Changes to a nanobody against a WGR domain-containing protein

The target is a WGR domain-containing protein from Aliarcobacter lanthieri.

Target sequence: MTVVLKKSVNKNERYYNISILANLFGDYIVERIFGNTRYSSPTGHLKSIFTNKKEAYSYLEKILSSKIKKGYKIFSSSIDTNYEHKRNI

Starting nanobody, numbered sequentially along the chain: QVQLQESGGGLVQAGGSLRLSCAASRSDGYPIFTNWYRQPPGMQRELVATILFSGVENYADSVKGRFTISRDRARNTVYLQMNSLKPEDTGVYYCNAILVSESTPLPRQYWGQGTQVTVSS

Predicted structure:
């Protein structure tokens, strides 16, 4: 699952991509990739690992709520098992 | 399997109002997102509004201040109140939900059939 958030700041666009994946060991990985769309490389790339599904999705909701309060807008949300790597990250 | 049923679409004059409803047939998980999308004639489907499980709301810039998303948990229903409608709001409106359940490691996505909204000038 991937959520793409965007925020316009003057003439710049910032992005914040949040992905959550389950691995073969039953862990839940929350990945966050963020930066400015004018550059080819992200500003940051963070991973958090959870052994509990409820904690992982609660963490996702916390991040989403925080970014929306900072003026980010949800641009898309998707579930695509073949293309979880997403073109915008 | 969850089924989503949209209703409340129709023909309305510019400046008018409509309320769309999205009723879920059952819920054996929780909806982490419930979204409204629209597809204008000849264009790609676009995100209009989102409500998180926590109740946090998010809107596309084109509808902010005119549209309001809300939820009635008791009826498993999400609403889109559309005020000050413009001809550019014309399109097929789709309800979309992403559910997390205890029985599956991955979330599941569900779509409604869509409801037509036509705004005449």

All structures and outcomes here are model predictions, and none has been tested by experiment.

The first variant is E57T, in the binder's CDR2, where Glu57 only grazes the target's Ile68. Against the starting design, it likely ties on binding. Threonine grazes Ile68 too, so this position seems too peripheral for the lost charge to matter. The starting design stays.

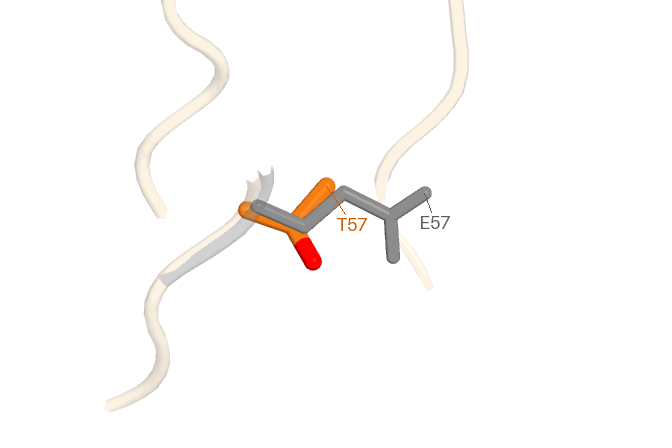
E57T, with no target residue near enough to draw; close-ups show old side chains in gray, new ones in orange and target residues in blue. Only one of the repeated predictions is pictured each time, with dashes for its possible hydrogen bonds; the description keeps to bonds found in a majority of the models.

Next is N35S/P107K. The binder's Asn35, in CDR1, brushes the target's Ser77, while Pro107, in CDR3, rests against the target's Met1, Tyr57 and Ile79. With these changes, recognition of the target is predicted to deteriorate sharply. The variant cannot be placed reliably on the target. A charge among nonpolar side chains is a plausible cause, though this pair alone cannot separate the changes.

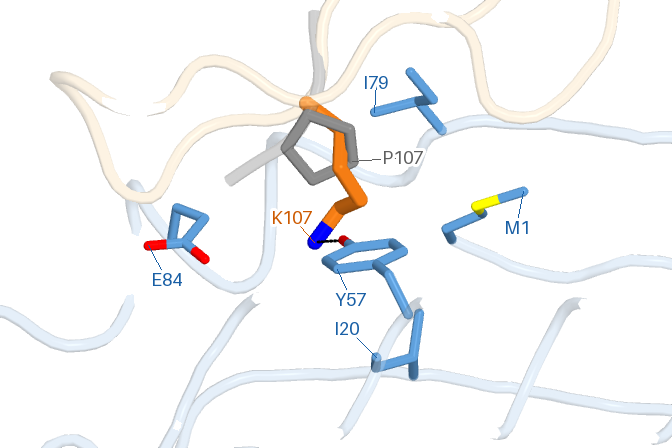
P107K with target residues Met1, Ile20, Tyr57, Ile79 and Glu84.

T50E/P107F replaces the same proline along with CDR2's Thr50, which lies against the target's Ile74. The computed call is that binding is far down. Again no dependable binding mode emerges. Glutamate may be poorly suited to lie against isoleucine, phenylalanine may crowd the proline's site, or both.

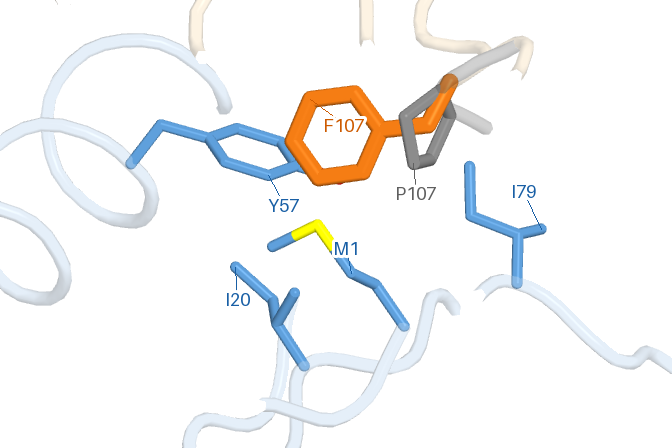
P107F, laid onto the earlier design's pose, with target residues Met1, Ile20, Tyr57 and Ile79.

F33H changes a CDR1 phenylalanine that contacts the target's Met1, Val3 and Leu64. The predicted effect on binding is negative. The variant's placement is uncertain, so no new contacts can be assigned. Histidine keeps a ring but is more polar, which probably suits this hydrophobic patch less well.

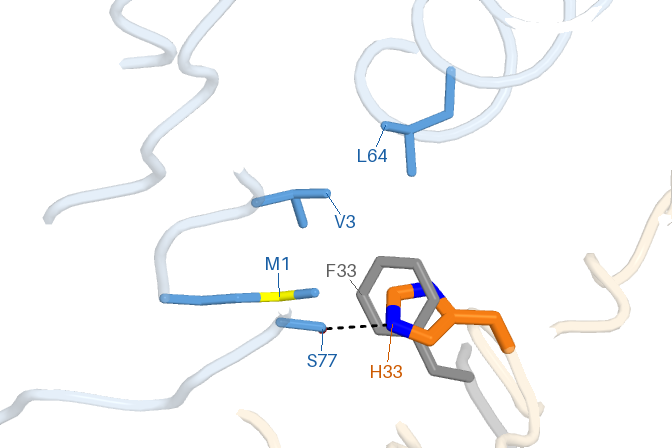
F33H with target residues Met1, Val3, Leu64 and Ser77.

N35S is now made alone, shortening the binder side chain that brushes the target's Ser77. The modelled outcome for binding is no change. Serine makes no lasting contact, and apparently none is needed. This points to P107K as the main problem in N35S/P107K. The starting design remains the reference.

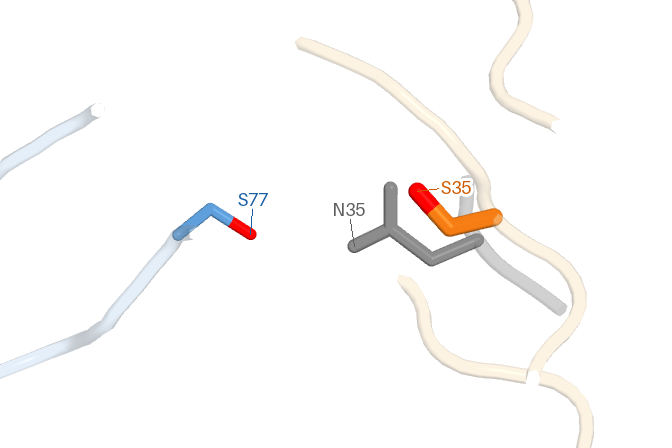
N35S with target residue Ser77.

P31I/F33I puts isoleucine at two CDR1 positions. Pro31 has no steady contact with the target, while Phe33 meets the target's Met1, Val3 and Leu64. This variant's affinity is estimated to be higher than that of the starting design. Ile31 also stays clear of the target, Ile33 keeps only Met1, and the binder's Leu106 now reaches the target's Ala22. The local contacts do not explain the gain. The loop may settle differently, but neither change can be credited alone. Both are carried forward in the best design so far.

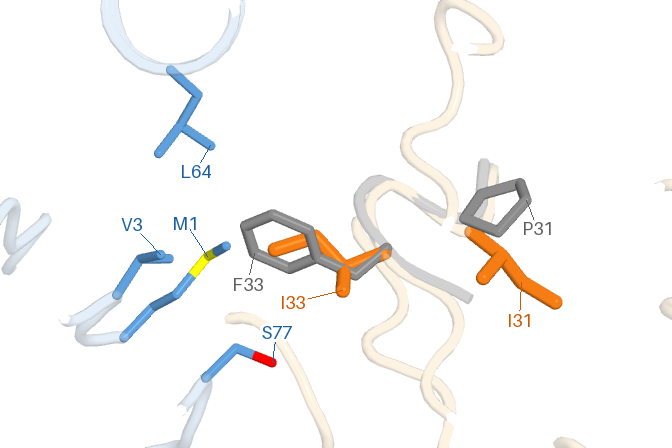
P31I/F33I with target residues Met1, Val3, Leu64 and Ser77.

I98F enlarges a CDR3 residue that, in this design, touches the target's Met1 and Ser77. Against the best design so far, it likely wins on binding by a wide margin. Phe98 keeps those neighbors and extends to Ser78 and Ile79, so the broad ring probably covers a surface that isoleucine only partly fills. The binder's Tyr30 also gains the target's Tyr57, and its Leu52 gains Glu61 and Ile68, while a few CDR1 contacts lapse. The best design so far becomes P31I/F33I/I98F.

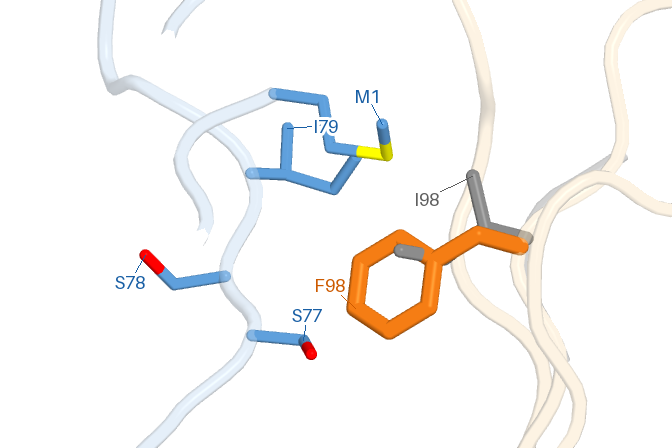
I98F with target residues Met1, Ser77, Ser78 and Ile79.

L106F changes the CDR3 leucine lying against the target's Leu21 and Ala22. Should it be made, recognition of the target is expected to deteriorate greatly. Phe106 leaves both and merely skims the target's Tyr57 and Arg87. The binder's Tyr30, Leu52 and Val56 each lose a contact as well. The ring seems unable to sit where leucine does, and the change is dropped.

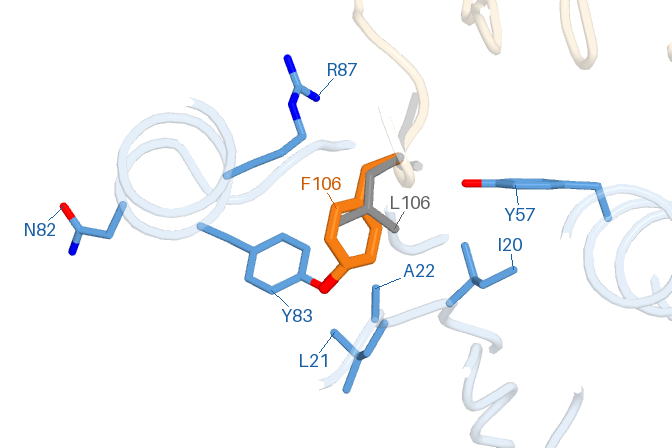
L106F with target residues including Leu21, Ala22, Tyr57 and Arg87.

Q109E adds a charge to CDR3 where Gln109 leans on the target's Ile79. The prediction is that binding is flat. Glu109 keeps the contact, probably because it has the same shape and its charged tip can stay in solvent. Gln109 is retained.

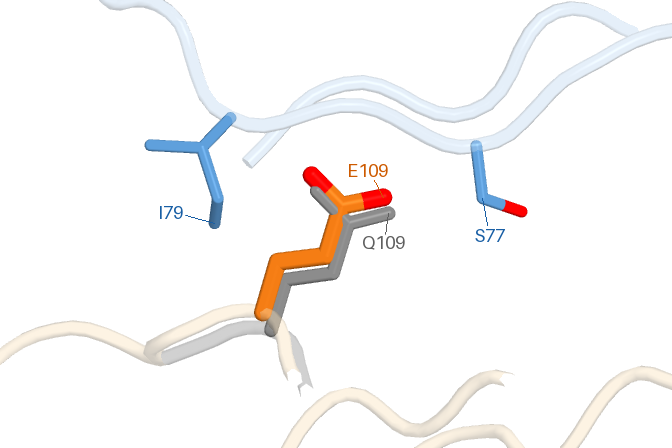
Q109E with target residues Ser77 and Ile79.

P107N replaces the binder proline that now nestles against the target's Met1, Ile20 and Tyr57. The computed effect on binding is negative. Asn107 keeps Met1 and forms hydrogen bonds to Tyr57, but loses Ile20, and the binder's Tyr30, Ile32 and Leu52 also shed contacts. The new bonds apparently do not repay the cost of a polar amide in a largely nonpolar site.

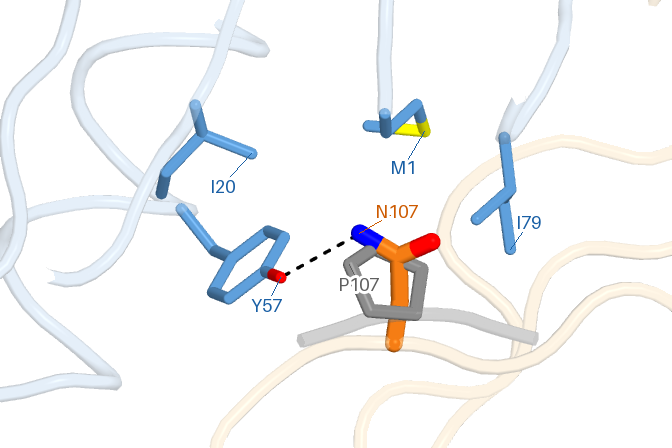
P107N with target residues Met1, Ile20, Tyr57 and Ile79.

N35S/P107A shrinks both Asn35, at the fringe of the target's Ser77, and Pro107, beside the target's Met1, Ile20 and Tyr57. The predicted outcome for binding is no change. Ser35 again lacks a steady contact. Ala107 gives up Met1 and Ile20 but sits against Tyr57 and hydrogen-bonds to it through the binder backbone. A small nonpolar residue thus seems adequate here, even without proline's ring. With no gain, neither change is kept.

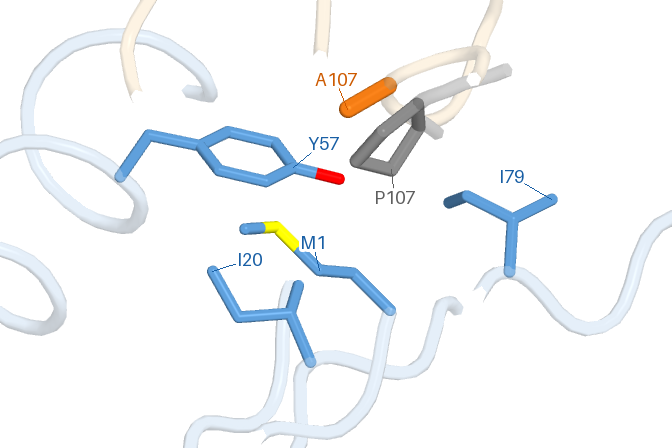
P107A with target residues Met1, Ile20, Tyr57 and Ile79.

N35H/F98E changes two binder residues near the target's Ser77. Asn35 just reaches it, while Phe98 spans Met1, Ser77, Ser78 and Ile79. The variant's affinity is estimated to be far lower than that of the best design so far. Both new side chains hydrogen-bond to Ser77, but Glu98 preserves none of the ring's packing. Losing that coverage is the likeliest cause, although His35 may contribute.

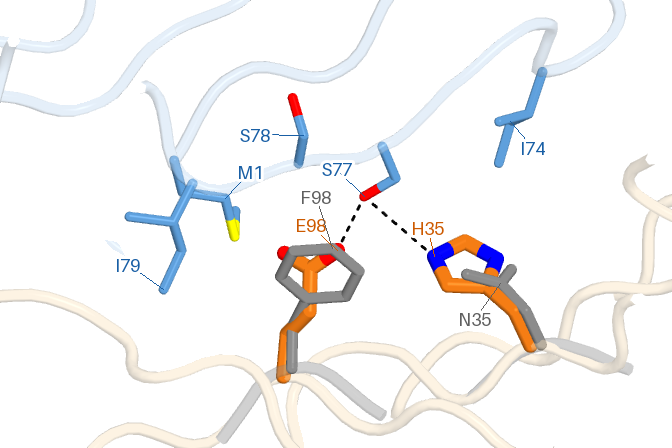
N35H/F98E with target residues including Met1, Ser77, Ser78 and Ile79.

Y30W/F98Y swaps two aromatic residues: CDR1's Tyr30, against the target's Tyr57, and Phe98, over the target's Met1 and Ser77 to Ile79. Against the best design so far, it likely ties on binding. Trp30 adds the target's Lys53, while Tyr98 retains the ring's contacts and hydrogen-bonds to Ser77 and to the backbone of Ser77 and Ser78. The ring appears to matter more than the bonds, which may only replace bonds to water, though the two changes could also offset each other. The pair is not adopted.

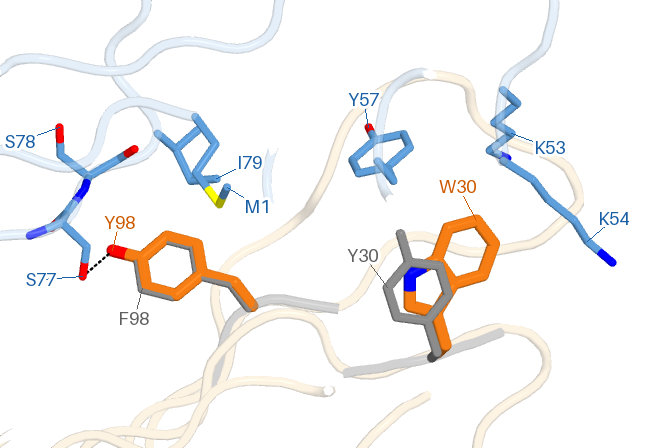
Y30W/F98Y with target residues including Lys53, Tyr57, Ser77, Ser78 and Ile79.

P105A/P107K removes two CDR3 prolines. Pro105 touches the target's Tyr28 and makes a backbone hydrogen bond to Tyr57, and Pro107 meets the target's Met1, Ile20 and Tyr57. Recognition of the target is predicted to deteriorate. Neither replacement holds a steady contact, and the binder's Arg108 engages Tyr57 and Ile79 instead. The loop seems to rearrange, consistent with lysine being unwelcome at 107, though P105A may share the blame.

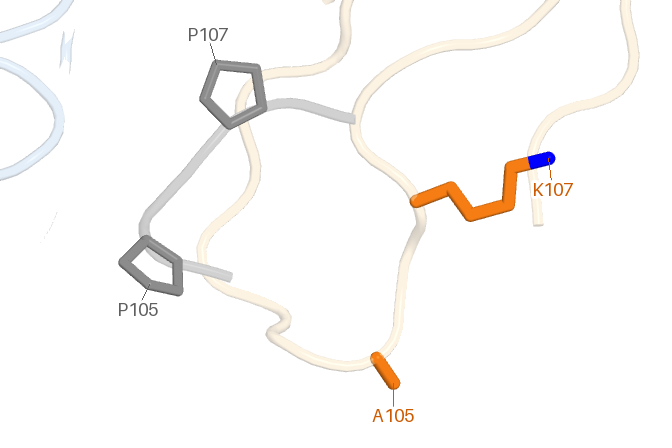
P105A/P107K, with the old binder laid onto the new pose and no target residue near enough to draw.

P107W puts the largest side chain in place of the proline beside the target's Met1, Ile20 and Tyr57. The modelled call is that binding is down. Trp107 keeps those neighbors and reaches Val3 and Leu60, yet the binder's Tyr30 loses Tyr57, Ile32 loses Met1 and Ser54 loses Glu61, with other contacts forming in their place. The bulk probably shifts the neighboring loops, so a residue can touch more of the target while the overall fit suffers.

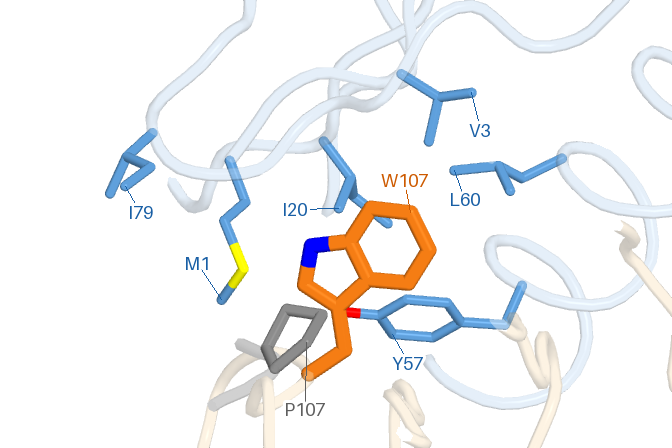
P107W with target residues Met1, Val3, Ile20, Tyr57, Leu60 and Ile79.

F53R/V56T alters CDR2, where Phe53 makes a backbone hydrogen bond to the target's Glu61 and Val56 lies against the target's Ser65 and Ile68. The expected effect on binding is negative. Arg53 only grazes Glu61 and forms no salt bridge despite the opposite charges. Thr56 keeps valine's contacts and adds a hydrogen bond to Ser65. The lost backbone bond or the added polarity beside Ile68 could account for the decline.

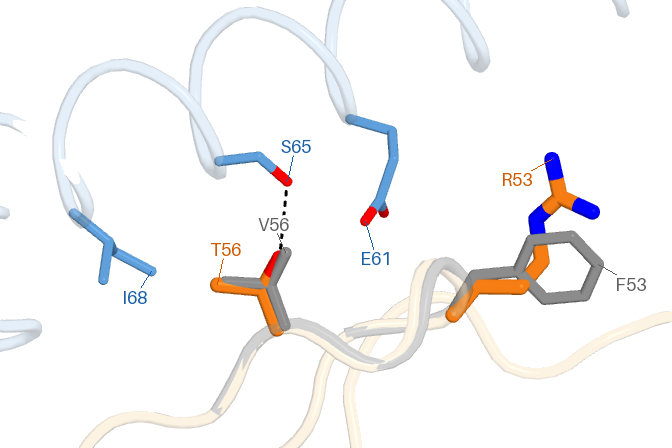
F53R/V56T with target residues Glu61, Ser65 and Ile68.

In Y30K/N58G, the outgoing Tyr30 contacts the target's Tyr57, and CDR2's Asn58 touches the target's Ile68 and Lys73 while hydrogen-bonding to the backbone of Ile74. The computed outcome for binding is a decline. Lys30 finds no steady partner, and Gly58 hardly reaches Ile68. Backbone hydrogen bonds from the binder's Phe53 and Glu102 also disappear. Each change removes a contact that is probably useful, so the loss cannot be assigned to just one.

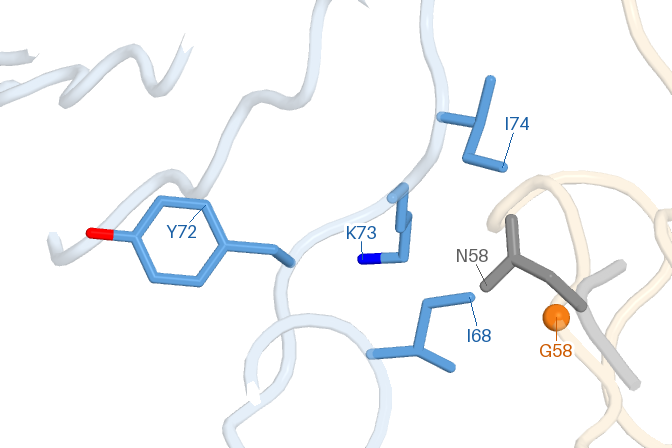
N58G with target residues Ile68, Tyr72, Lys73 and Ile74.

V100F/L106I changes CDR3 at Val100, against the target's Tyr57, and at Leu106, against the target's Leu21 and Ala22. Its affinity is estimated to be much lower than that of the best design so far. Phe100 keeps Tyr57 and adds Lys53, but Ile106 loses Leu21 and only skims Ala22, Tyr57 and Glu84. Together with L106F, this suggests that the site needs leucine's particular shape, though the larger Phe100 may also disturb the loop.

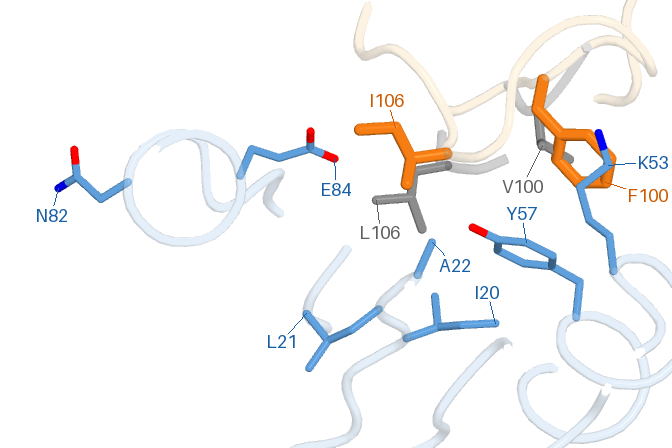
V100F/L106I with target residues including Leu21, Ala22, Lys53, Tyr57 and Glu84.

I32V/L52M makes two conservative swaps. CDR1's Ile32 touches the target's Met1 and Tyr57, and CDR2's Leu52 lies along a target helix at Glu61, Leu64 and Ile68. Against the best design so far, the pair likely loses heavily on binding. Val32 keeps only Tyr57, and Met52 only Leu64. A shorter side chain at one site and an unbranched one at the other seem to loosen the fit, but their shares are unknown.

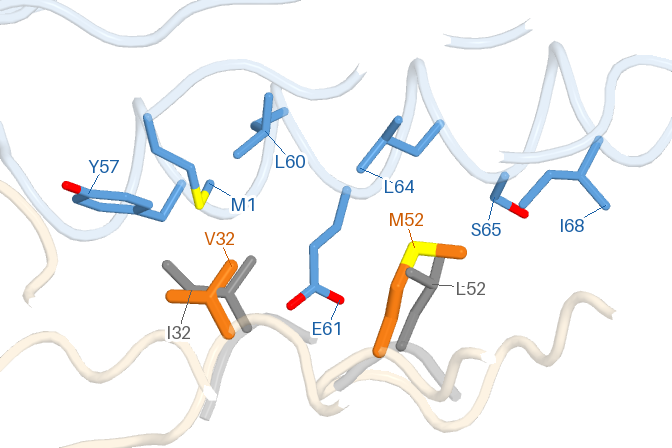
I32V/L52M with target residues including Met1, Tyr57, Glu61, Leu64 and Ile68.

The best design overall is P31I/F33I/I98F. It is predicted to bind far better than the starting nanobody, and its interface is modelled with confidence.

Final sequence: QVQLQESGGGLVQAGGSLRLSCAASRSDGYIIITNWYRQPPGMQRELVATILFSGVENYADSVKGRFTISRDRARNTVYLQMNSLKPEDTGVYYCNAFLVSESTPLPRQYWGQGTQVTVSS

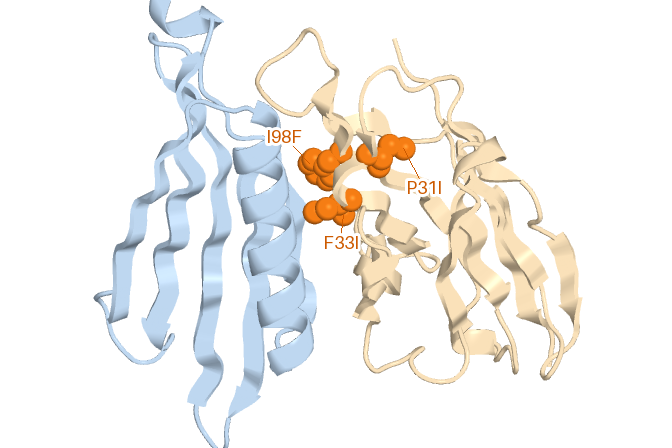
The final complex, with the target in pale blue, the binder in pale orange and the side chains changed from the start as orange spheres.

For this target, the predictions favor closely fitted, mostly nonpolar side chains. The clearest preferences are in the binder's CDR3: an aromatic ring at 98 over the target's Met1 and Ser77 to Ile79, leucine at 106 against Leu21 and Ala22, and a compact nonpolar residue, proline or alanine, at 107 beside Tyr57. In CDR1, they favor the Ile31/Ile33 pair, although neither touches the target steadily in the final model.

With less certainty, because the evidence comes from paired changes, they favor keeping the binder's Ile32 against the target's Met1 and Tyr57, Leu52 and Val56 along the helix from Glu61 to Ile68, and Thr50 and Asn58 at Ile74. An aromatic residue at 30, Val100 and Pro105 also gather around the target's Tyr57, and backbone hydrogen bonds from CDR2 and CDR3 reach its Glu61 and Lys53. Binder positions 35, 57 and 109 tolerate the modest changes tried singly.

The predictions disfavor histidine at binder position 33, a charge at 98, reshaping Leu106, and bulky, polar or charged residues at 107. Added hydrogen bonds bring no predicted gain in these variants, and they are a poor trade for a well-fitted hydrophobic contact.